Side-chain replacements in a nanobody against an actinomycete carrier domain

The target was a carrier domain-containing protein from Actinomycetes.

Target sequence: MSLEREITEHIVSTYLPGTPADELEPTLDLFDSGVVSSLQLLELIEWLRSRYAIPVDDLALSPRSFRSVAAIREFVGNAQELSYARVDGE

Starting nanobody, numbered sequentially along the chain: EVQLVESGGGLVQPGRSLTLSCAASGFTFEDSIMGWYRQAPGKQRELVAAIENDVALYADSVKGRFTISRDNAKNSIYLQMNSLRPEDTALYYCARPRLYRGKITIVWGQGTQVTVSS

Nothing was measured in a laboratory: every structure was predicted, and every effect was judged from the computed interface.

The first variant carried p.Tyr100Thr in CDR3 and was predicted to bind more tightly than the start. Neither tyrosine nor threonine made a lasting contact with the target, so the effect was probably indirect. Elsewhere, the backbone of binder Arg45 gained a hydrogen bond to target Arg49, and binder Trp108 settled against target Val56, while binder Ile33 and Leu99 drew away from target Leu42 and Leu41, respectively. This variant became the running best.

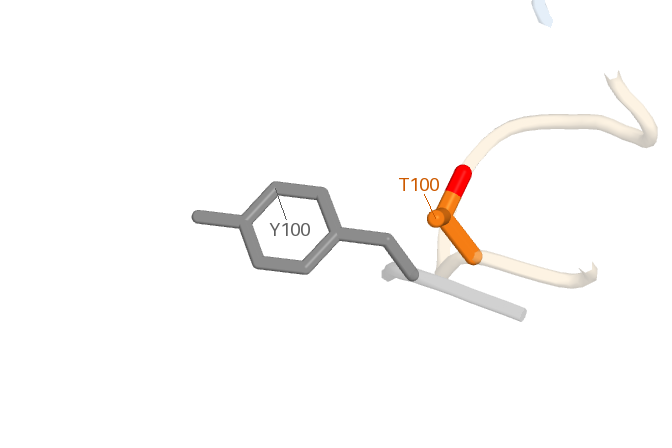
The site of p.Tyr100Thr, with the old side chain gray and the new one orange; target residues, blue in close-ups, are too distant to appear here. Each close-up shows one of several predicted models, with close polar atoms joined by dashes; only those that persist from model to model count as bonds in the text.

With p.Glu52Arg in CDR2, predicted affinity fell sharply. Binder Glu52 had rested against target Leu39, whereas the arginine variant could not be placed reliably on the target. The replacement both lengthened the side chain and reversed its charge, but without a dependable structure neither change could be blamed. Glu52 stayed.

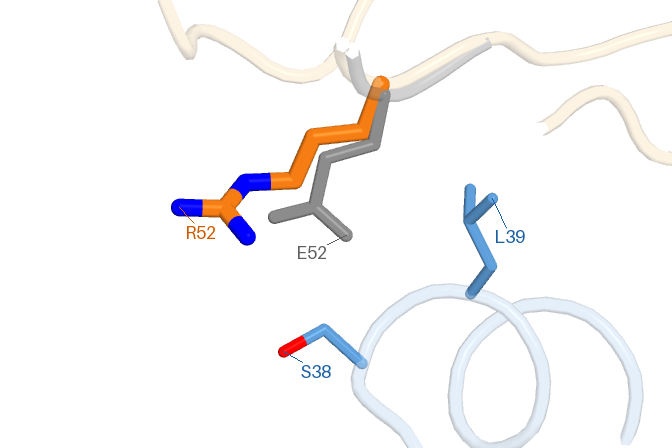
The p.Glu52Arg variant laid onto the earlier design's pose, beside target Ser38 and Leu39.

The CDR3 replacement p.Gly102Thr raised predicted affinity greatly. Glycine had formed backbone-to-backbone hydrogen bonds with target Arg64 and Ser65; threonine instead made a backbone hydrogen bond to target Ser62, in a loop. Binder Arg45 gained a salt bridge with target Asp57, binder Gln44 bonded to the backbone of target Ile54, and binder Ile33 met target Leu39. Packing by binder Lys103 on target Pro63 and by binder Trp108 on target Val56 was lost. Threonine restricts the backbone far more than glycine does, and may have favored a loop shape that seated the whole nanobody better. Thr102 joined Thr100 in the running best.

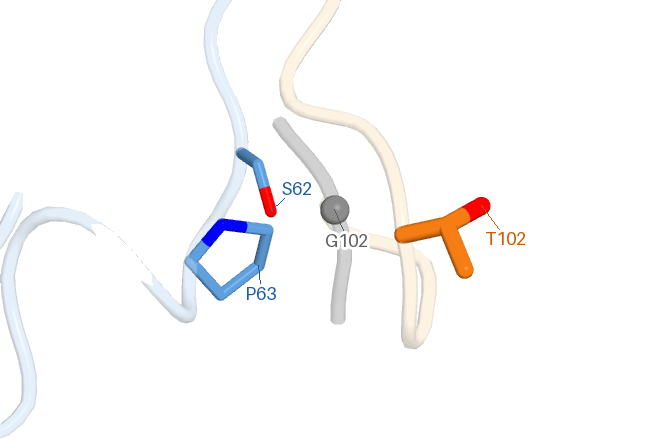
The site of p.Gly102Thr near target Ser62 and Pro63, with the old binder laid onto the new pose.

Next door, p.Lys103Gly was predicted to bind much more weakly. The lysine had only grazed target Leu61, Ser62 and Pro63, and glycine kept no stable contact. Binder Gln44 lost its packing against target Arg49 and its bond to target Ile54, and binder Ile33 left target Leu39. New contacts with target Leu59 and Val56 did not compensate. Glycine may have loosened CDR3, which would explain why a residue with so little direct contact mattered. The variant was set aside.

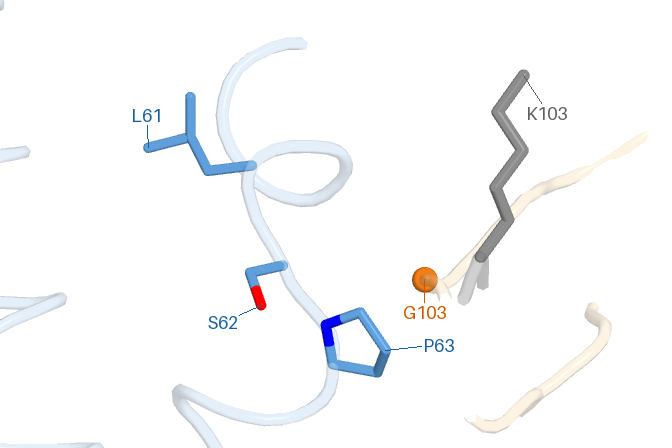
The site of p.Lys103Gly beside target Leu61, Ser62 and Pro63.

Pairing p.Leu57Phe in CDR2 with p.Thr102Tyr in CDR3 lowered predicted affinity steeply. Binder Leu57 had lain against both Leu39 and Glu43 on a target helix, but phenylalanine kept only the latter. Binder Tyr102 lacked the hydrogen bond to target Ser62 and merely brushed target Pro63, and the backbone bond between binder Ile104 and target Leu61 disappeared. Either aromatic ring could have been a poor fit, and neither was kept.

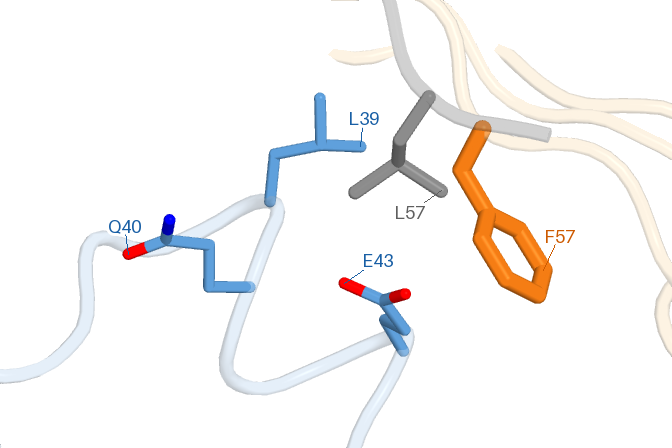
The site of p.Leu57Phe with target Leu39, Gln40 and Glu43.

The variant with p.Ile51His in CDR2 was predicted to bind more weakly and was dropped. Both side chains made only glancing contact with target Leu39, so the contacts did not explain the decline.

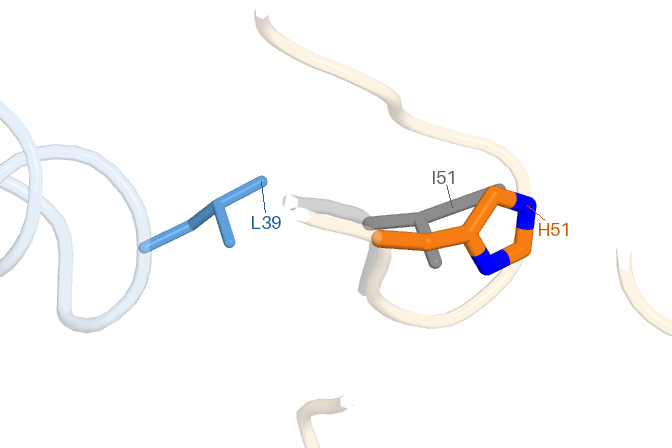
The site of p.Ile51His near target Leu39.

At the neighboring position, p.Glu52Met brought a large fall in predicted affinity. Methionine might seem a natural partner for target Leu39, against which the glutamate lay, yet no trustworthy binding arrangement emerged. Since a neutral and a positive side chain had now fared alike, something particular to glutamate, perhaps its charge or shape, seemed to matter. The running best was unchanged.

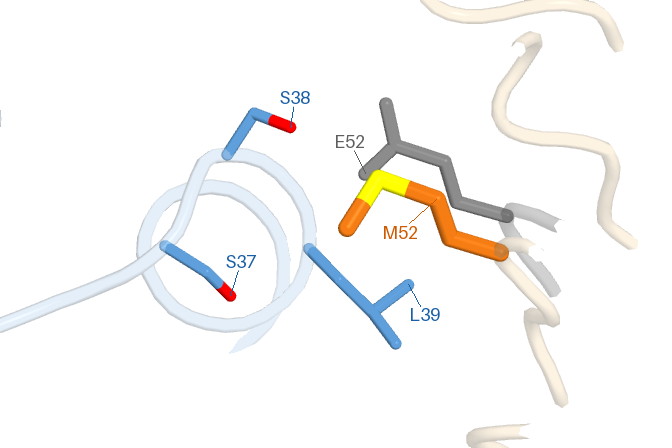
The site of p.Glu52Met with target Ser37, Ser38 and Leu39.

When p.Thr102Leu and p.Lys103Met were made together in CDR3, predicted affinity fell. Binder Leu102 only skimmed target Pro63 and Arg67, and binder Met103 skimmed Pro63. The hydrogen bonds to target Ser62 and Leu61 were gone, as was the salt bridge to target Asp57. Binder Leu99 shifted from target Ser38 to Leu42, and binder Arg101 found a salt bridge with target Asp32. The more hydrophobic loop apparently sat differently, though the two effects could not be separated. Neither replacement was carried forward.

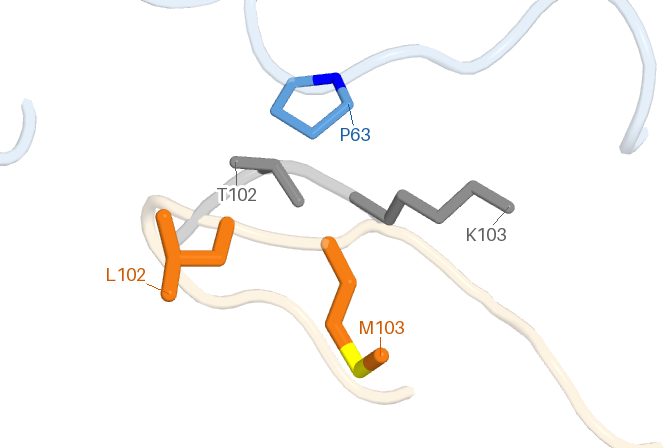
The sites of p.Thr102Leu and p.Lys103Met near target Pro63, with the old binder laid onto the new pose.

A variant combining p.Ile33Met in CDR1 with p.Ile104Trp in CDR3 was predicted to bind far more weakly. Methionine kept the contacts with target Ser38 and Leu39 and added Leu42. Binder Ile104 had nestled among target Leu61, Ser62, Pro63 and Phe66 while bonding backbone to backbone with Leu61. Tryptophan lost that bond and lay against target Leu42, Ile45 and Leu61. In the binder framework, Gln44 lost its packing on target Arg49 and its bond to target Ile54, and Arg45 lost its salt bridge. The added bulk may have displaced the nanobody, and both isoleucines were retained.

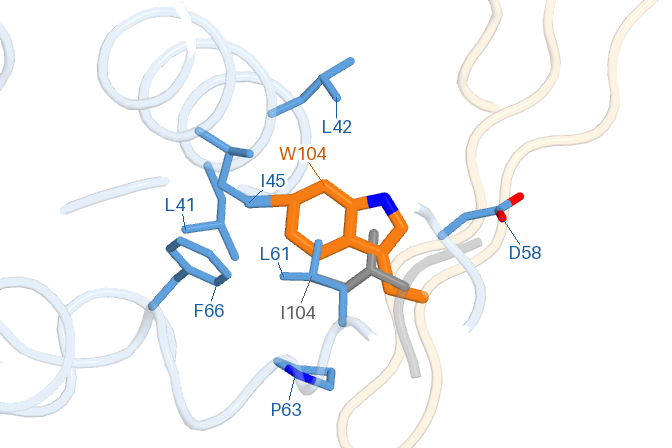
The site of p.Ile104Trp among target residues including Leu42, Ile45, Leu61 and Phe66.

With p.Val55Lys in CDR2 and p.Thr102His in CDR3, predicted affinity declined. Valine had offered a hydrophobic surface to target Leu39, which the charged lysine scarcely reached. Histidine traded the bond to target Ser62 for faint contact with target Pro63 and Arg64. Binder Ile104 gained target Ile45 but lost Ser62, and the salt bridge to target Asp57 broke. Each replacement removed a contact, so either could have contributed, and the pair was discarded.

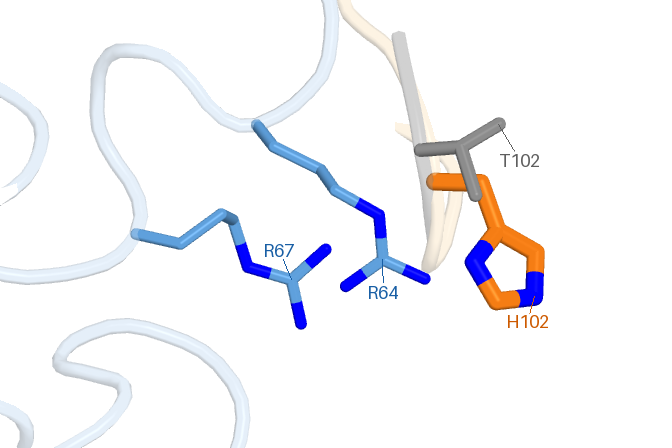
The site of p.Thr102His near target Arg64 and Arg67, with the old binder laid onto the new pose.

On its own, p.Thr102Ser was predicted to weaken binding. Serine touched target Ser62 and Pro63 only lightly, and the backbone hydrogen bond was lost. Serine retains threonine's hydroxyl but lacks its methyl group, which suggested that branching close to the backbone helped position the loop. Glycine, tyrosine, leucine and histidine also lack that branch. Thr102 remained.

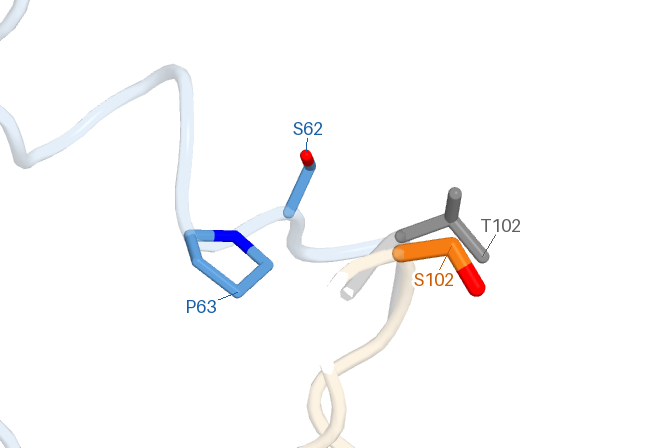
The site of p.Thr102Ser beside target Ser62 and Pro63.

The CDR1 replacement p.Ile33Ser cut predicted affinity severely. Isoleucine had covered target Ser38 and Leu39, whereas the small, polar serine hardly reached Ser38. Binder Thr102 also lost its bond to target Ser62, so hydrophobic bulk in CDR1 may have both covered the target helix and supported CDR3. The running best kept Ile33.

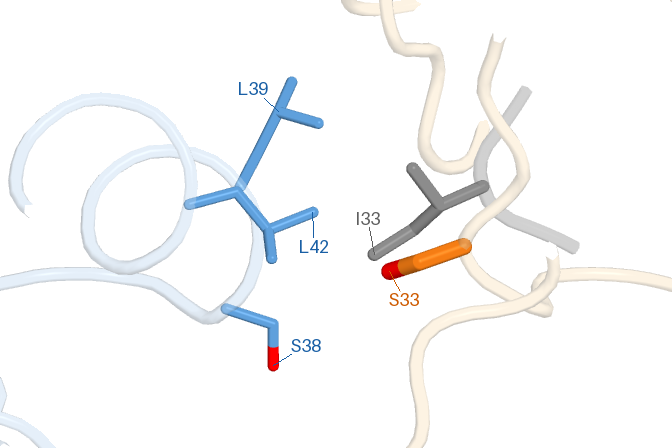
The site of p.Ile33Ser with target Ser38, Leu39 and Leu42.

The CDR3 pair p.Pro97Val and p.Ile104Tyr was predicted to bind much more weakly. Valine, like proline, lay against target Leu42. Tyrosine contacted target Ile45, Leu61 and Pro63 but gave up Ser62, Phe66 and the backbone bond to Leu61. Binder Arg101 paired with target Asp32, while the framework lost its packing on target Arg49, its bond to Ile54 and its salt bridge with Asp57. The loss could not be assigned to either replacement, and neither was adopted.

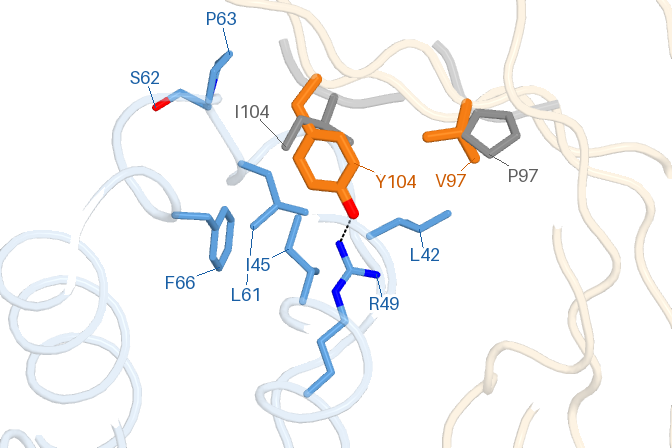
The sites of p.Ile104Tyr and p.Pro97Val among target residues including Leu42, Ile45, Leu61 and Pro63.

Made singly, p.Pro97Leu caused a steep drop in predicted affinity. Leucine still met target Leu42, but the same framework contacts of binder Gln44 and Arg45 vanished. Being hydrophobic was evidently not enough here: proline's compact ring may have fixed the base of CDR3 in a shape that let the framework approach. Pro97 was retained.

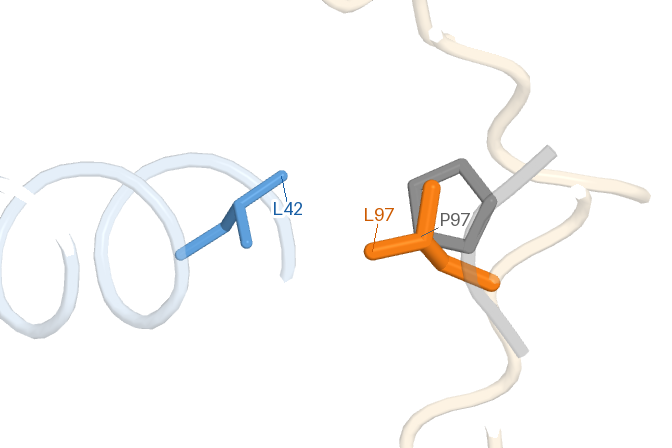
The site of p.Pro97Leu against target Leu42.

Combining p.Ile33Ser with p.Ile104Phe lowered predicted affinity. Serine only brushed target Ser38 and Leu39, and phenylalanine lay against target Leu42, Ile45, Ala60 and Phe66 without the backbone bond to Leu61. Binder Gln44 moved its hydrogen bond from target Ile54 to Ala53, and binder Ile106 reached target Ala60, while binder Leu99 left target Ser38 and the salt bridge to target Asp57 was lost. The fall was smaller than with p.Ile33Ser alone, so phenylalanine seemed to compensate partly in that background, perhaps through its new hydrophobic contacts. The running best still stood.

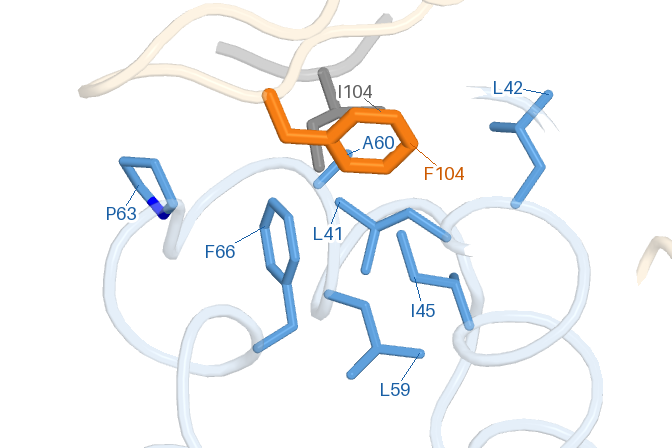
The site of p.Ile104Phe among target residues including Leu42, Ile45, Ala60 and Phe66.

A variant combining p.Val55Ile in CDR2 with p.Arg101Glu in CDR3 was predicted to bind more tightly. Isoleucine lay against target Leu39 as valine had. Glutamate, like arginine, grazed target Ser62 and Pro63, and it also came near target Arg64. A little more hydrophobic surface at Leu39 or a more suitable charge near Arg64 could have helped, but no new salt bridge appeared and neither replacement was tested alone. Both entered the running best.

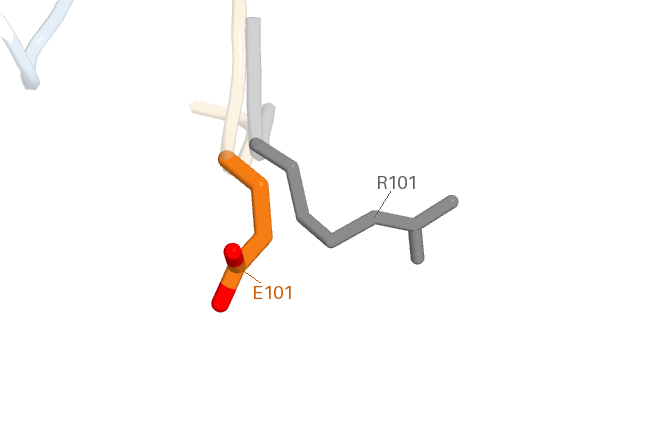
The site of p.Arg101Glu, with no target residue near enough to be drawn.

On that background, p.Ile104Tyr made predicted affinity fall sharply. Tyrosine lay against Leu42 and Ile45 on the target helix, abandoning the backbone bond to target Leu61 and the packing from Leu61 to Pro63 and at Phe66. Binder Gln44 no longer rested on target Arg49, and the framework salt bridges to target Asp57 and Arg49 broke. Like tryptophan and phenylalanine, the ring seemed too large to sit where isoleucine had while preserving the backbone bond. Ile104 stayed.

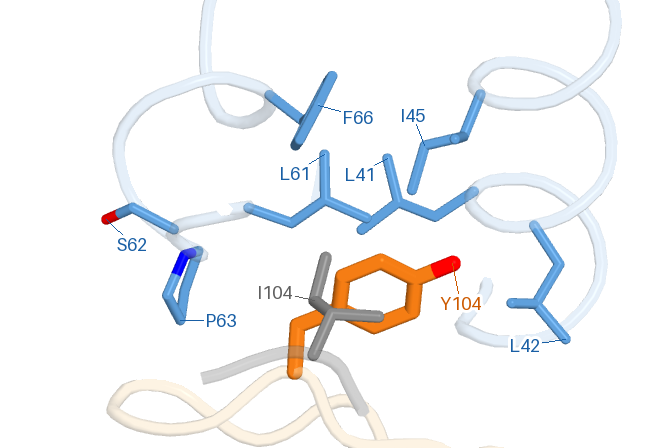
The site of p.Ile104Tyr among target residues including Leu42, Ile45, Leu61 and Phe66.

The best design overall carried p.Val55Ile, p.Tyr100Thr, p.Arg101Glu and p.Gly102Thr. It was predicted to bind far more tightly than the start, and its interface was modelled with confidence.

Final sequence: EVQLVESGGGLVQPGRSLTLSCAASGFTFEDSIMGWYRQAPGKQRELVAAIENDIALYADSVKGRFTISRDNAKNSIYLQMNSLRPEDTALYYCARPRLTETKITIVWGQGTQVTVSS

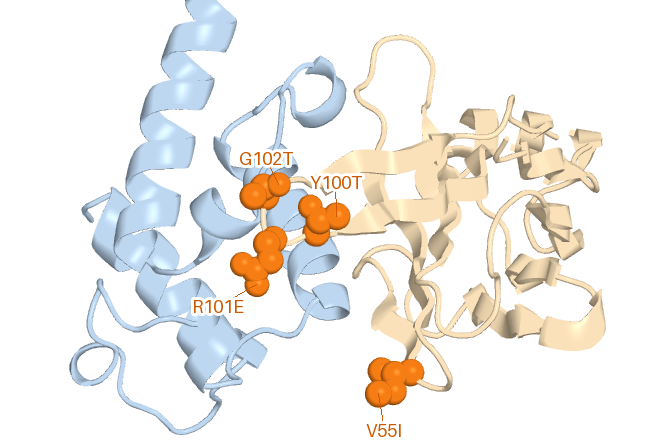
The whole final complex, with the target pale blue, the binder pale orange and the side chains that differ from the start shown as orange spheres.

Taken together, the predictions favored a binder that covered the target helix around Ser38, Leu39 and Leu42 with moderately sized hydrophobic side chains. Binder Ile33, Ile55, Leu57, Pro97 and Leu99 supplied that surface, alongside Glu52, which tolerated neither arginine nor methionine. At target Leu61 and Ser62, they favored backbone hydrogen bonds from the compact, branched binder residues Ile104 and Thr102, with Lys103 kept between them. The binder framework completed the interface: Gln44 bonded to target Ile54 and Arg49, Arg45 paired with target Asp57, Glu46 paired with target Arg49 despite lying near the target's own Glu46, and Leu47 rested on target Leu42 and Glu46.

In the binder, the predictions argued against serine at 33 or 102, histidine at 51, leucine at 97, glycine at 102 or 103, and tyrosine at 100 or 104. Other bulky residues at 102 and 104 were tried only in pairs, none of which improved on the running best. New hydrophobic contacts did not raise predicted affinity when they came at the cost of the backbone bond to target Leu61 and the salt bridge to target Asp57.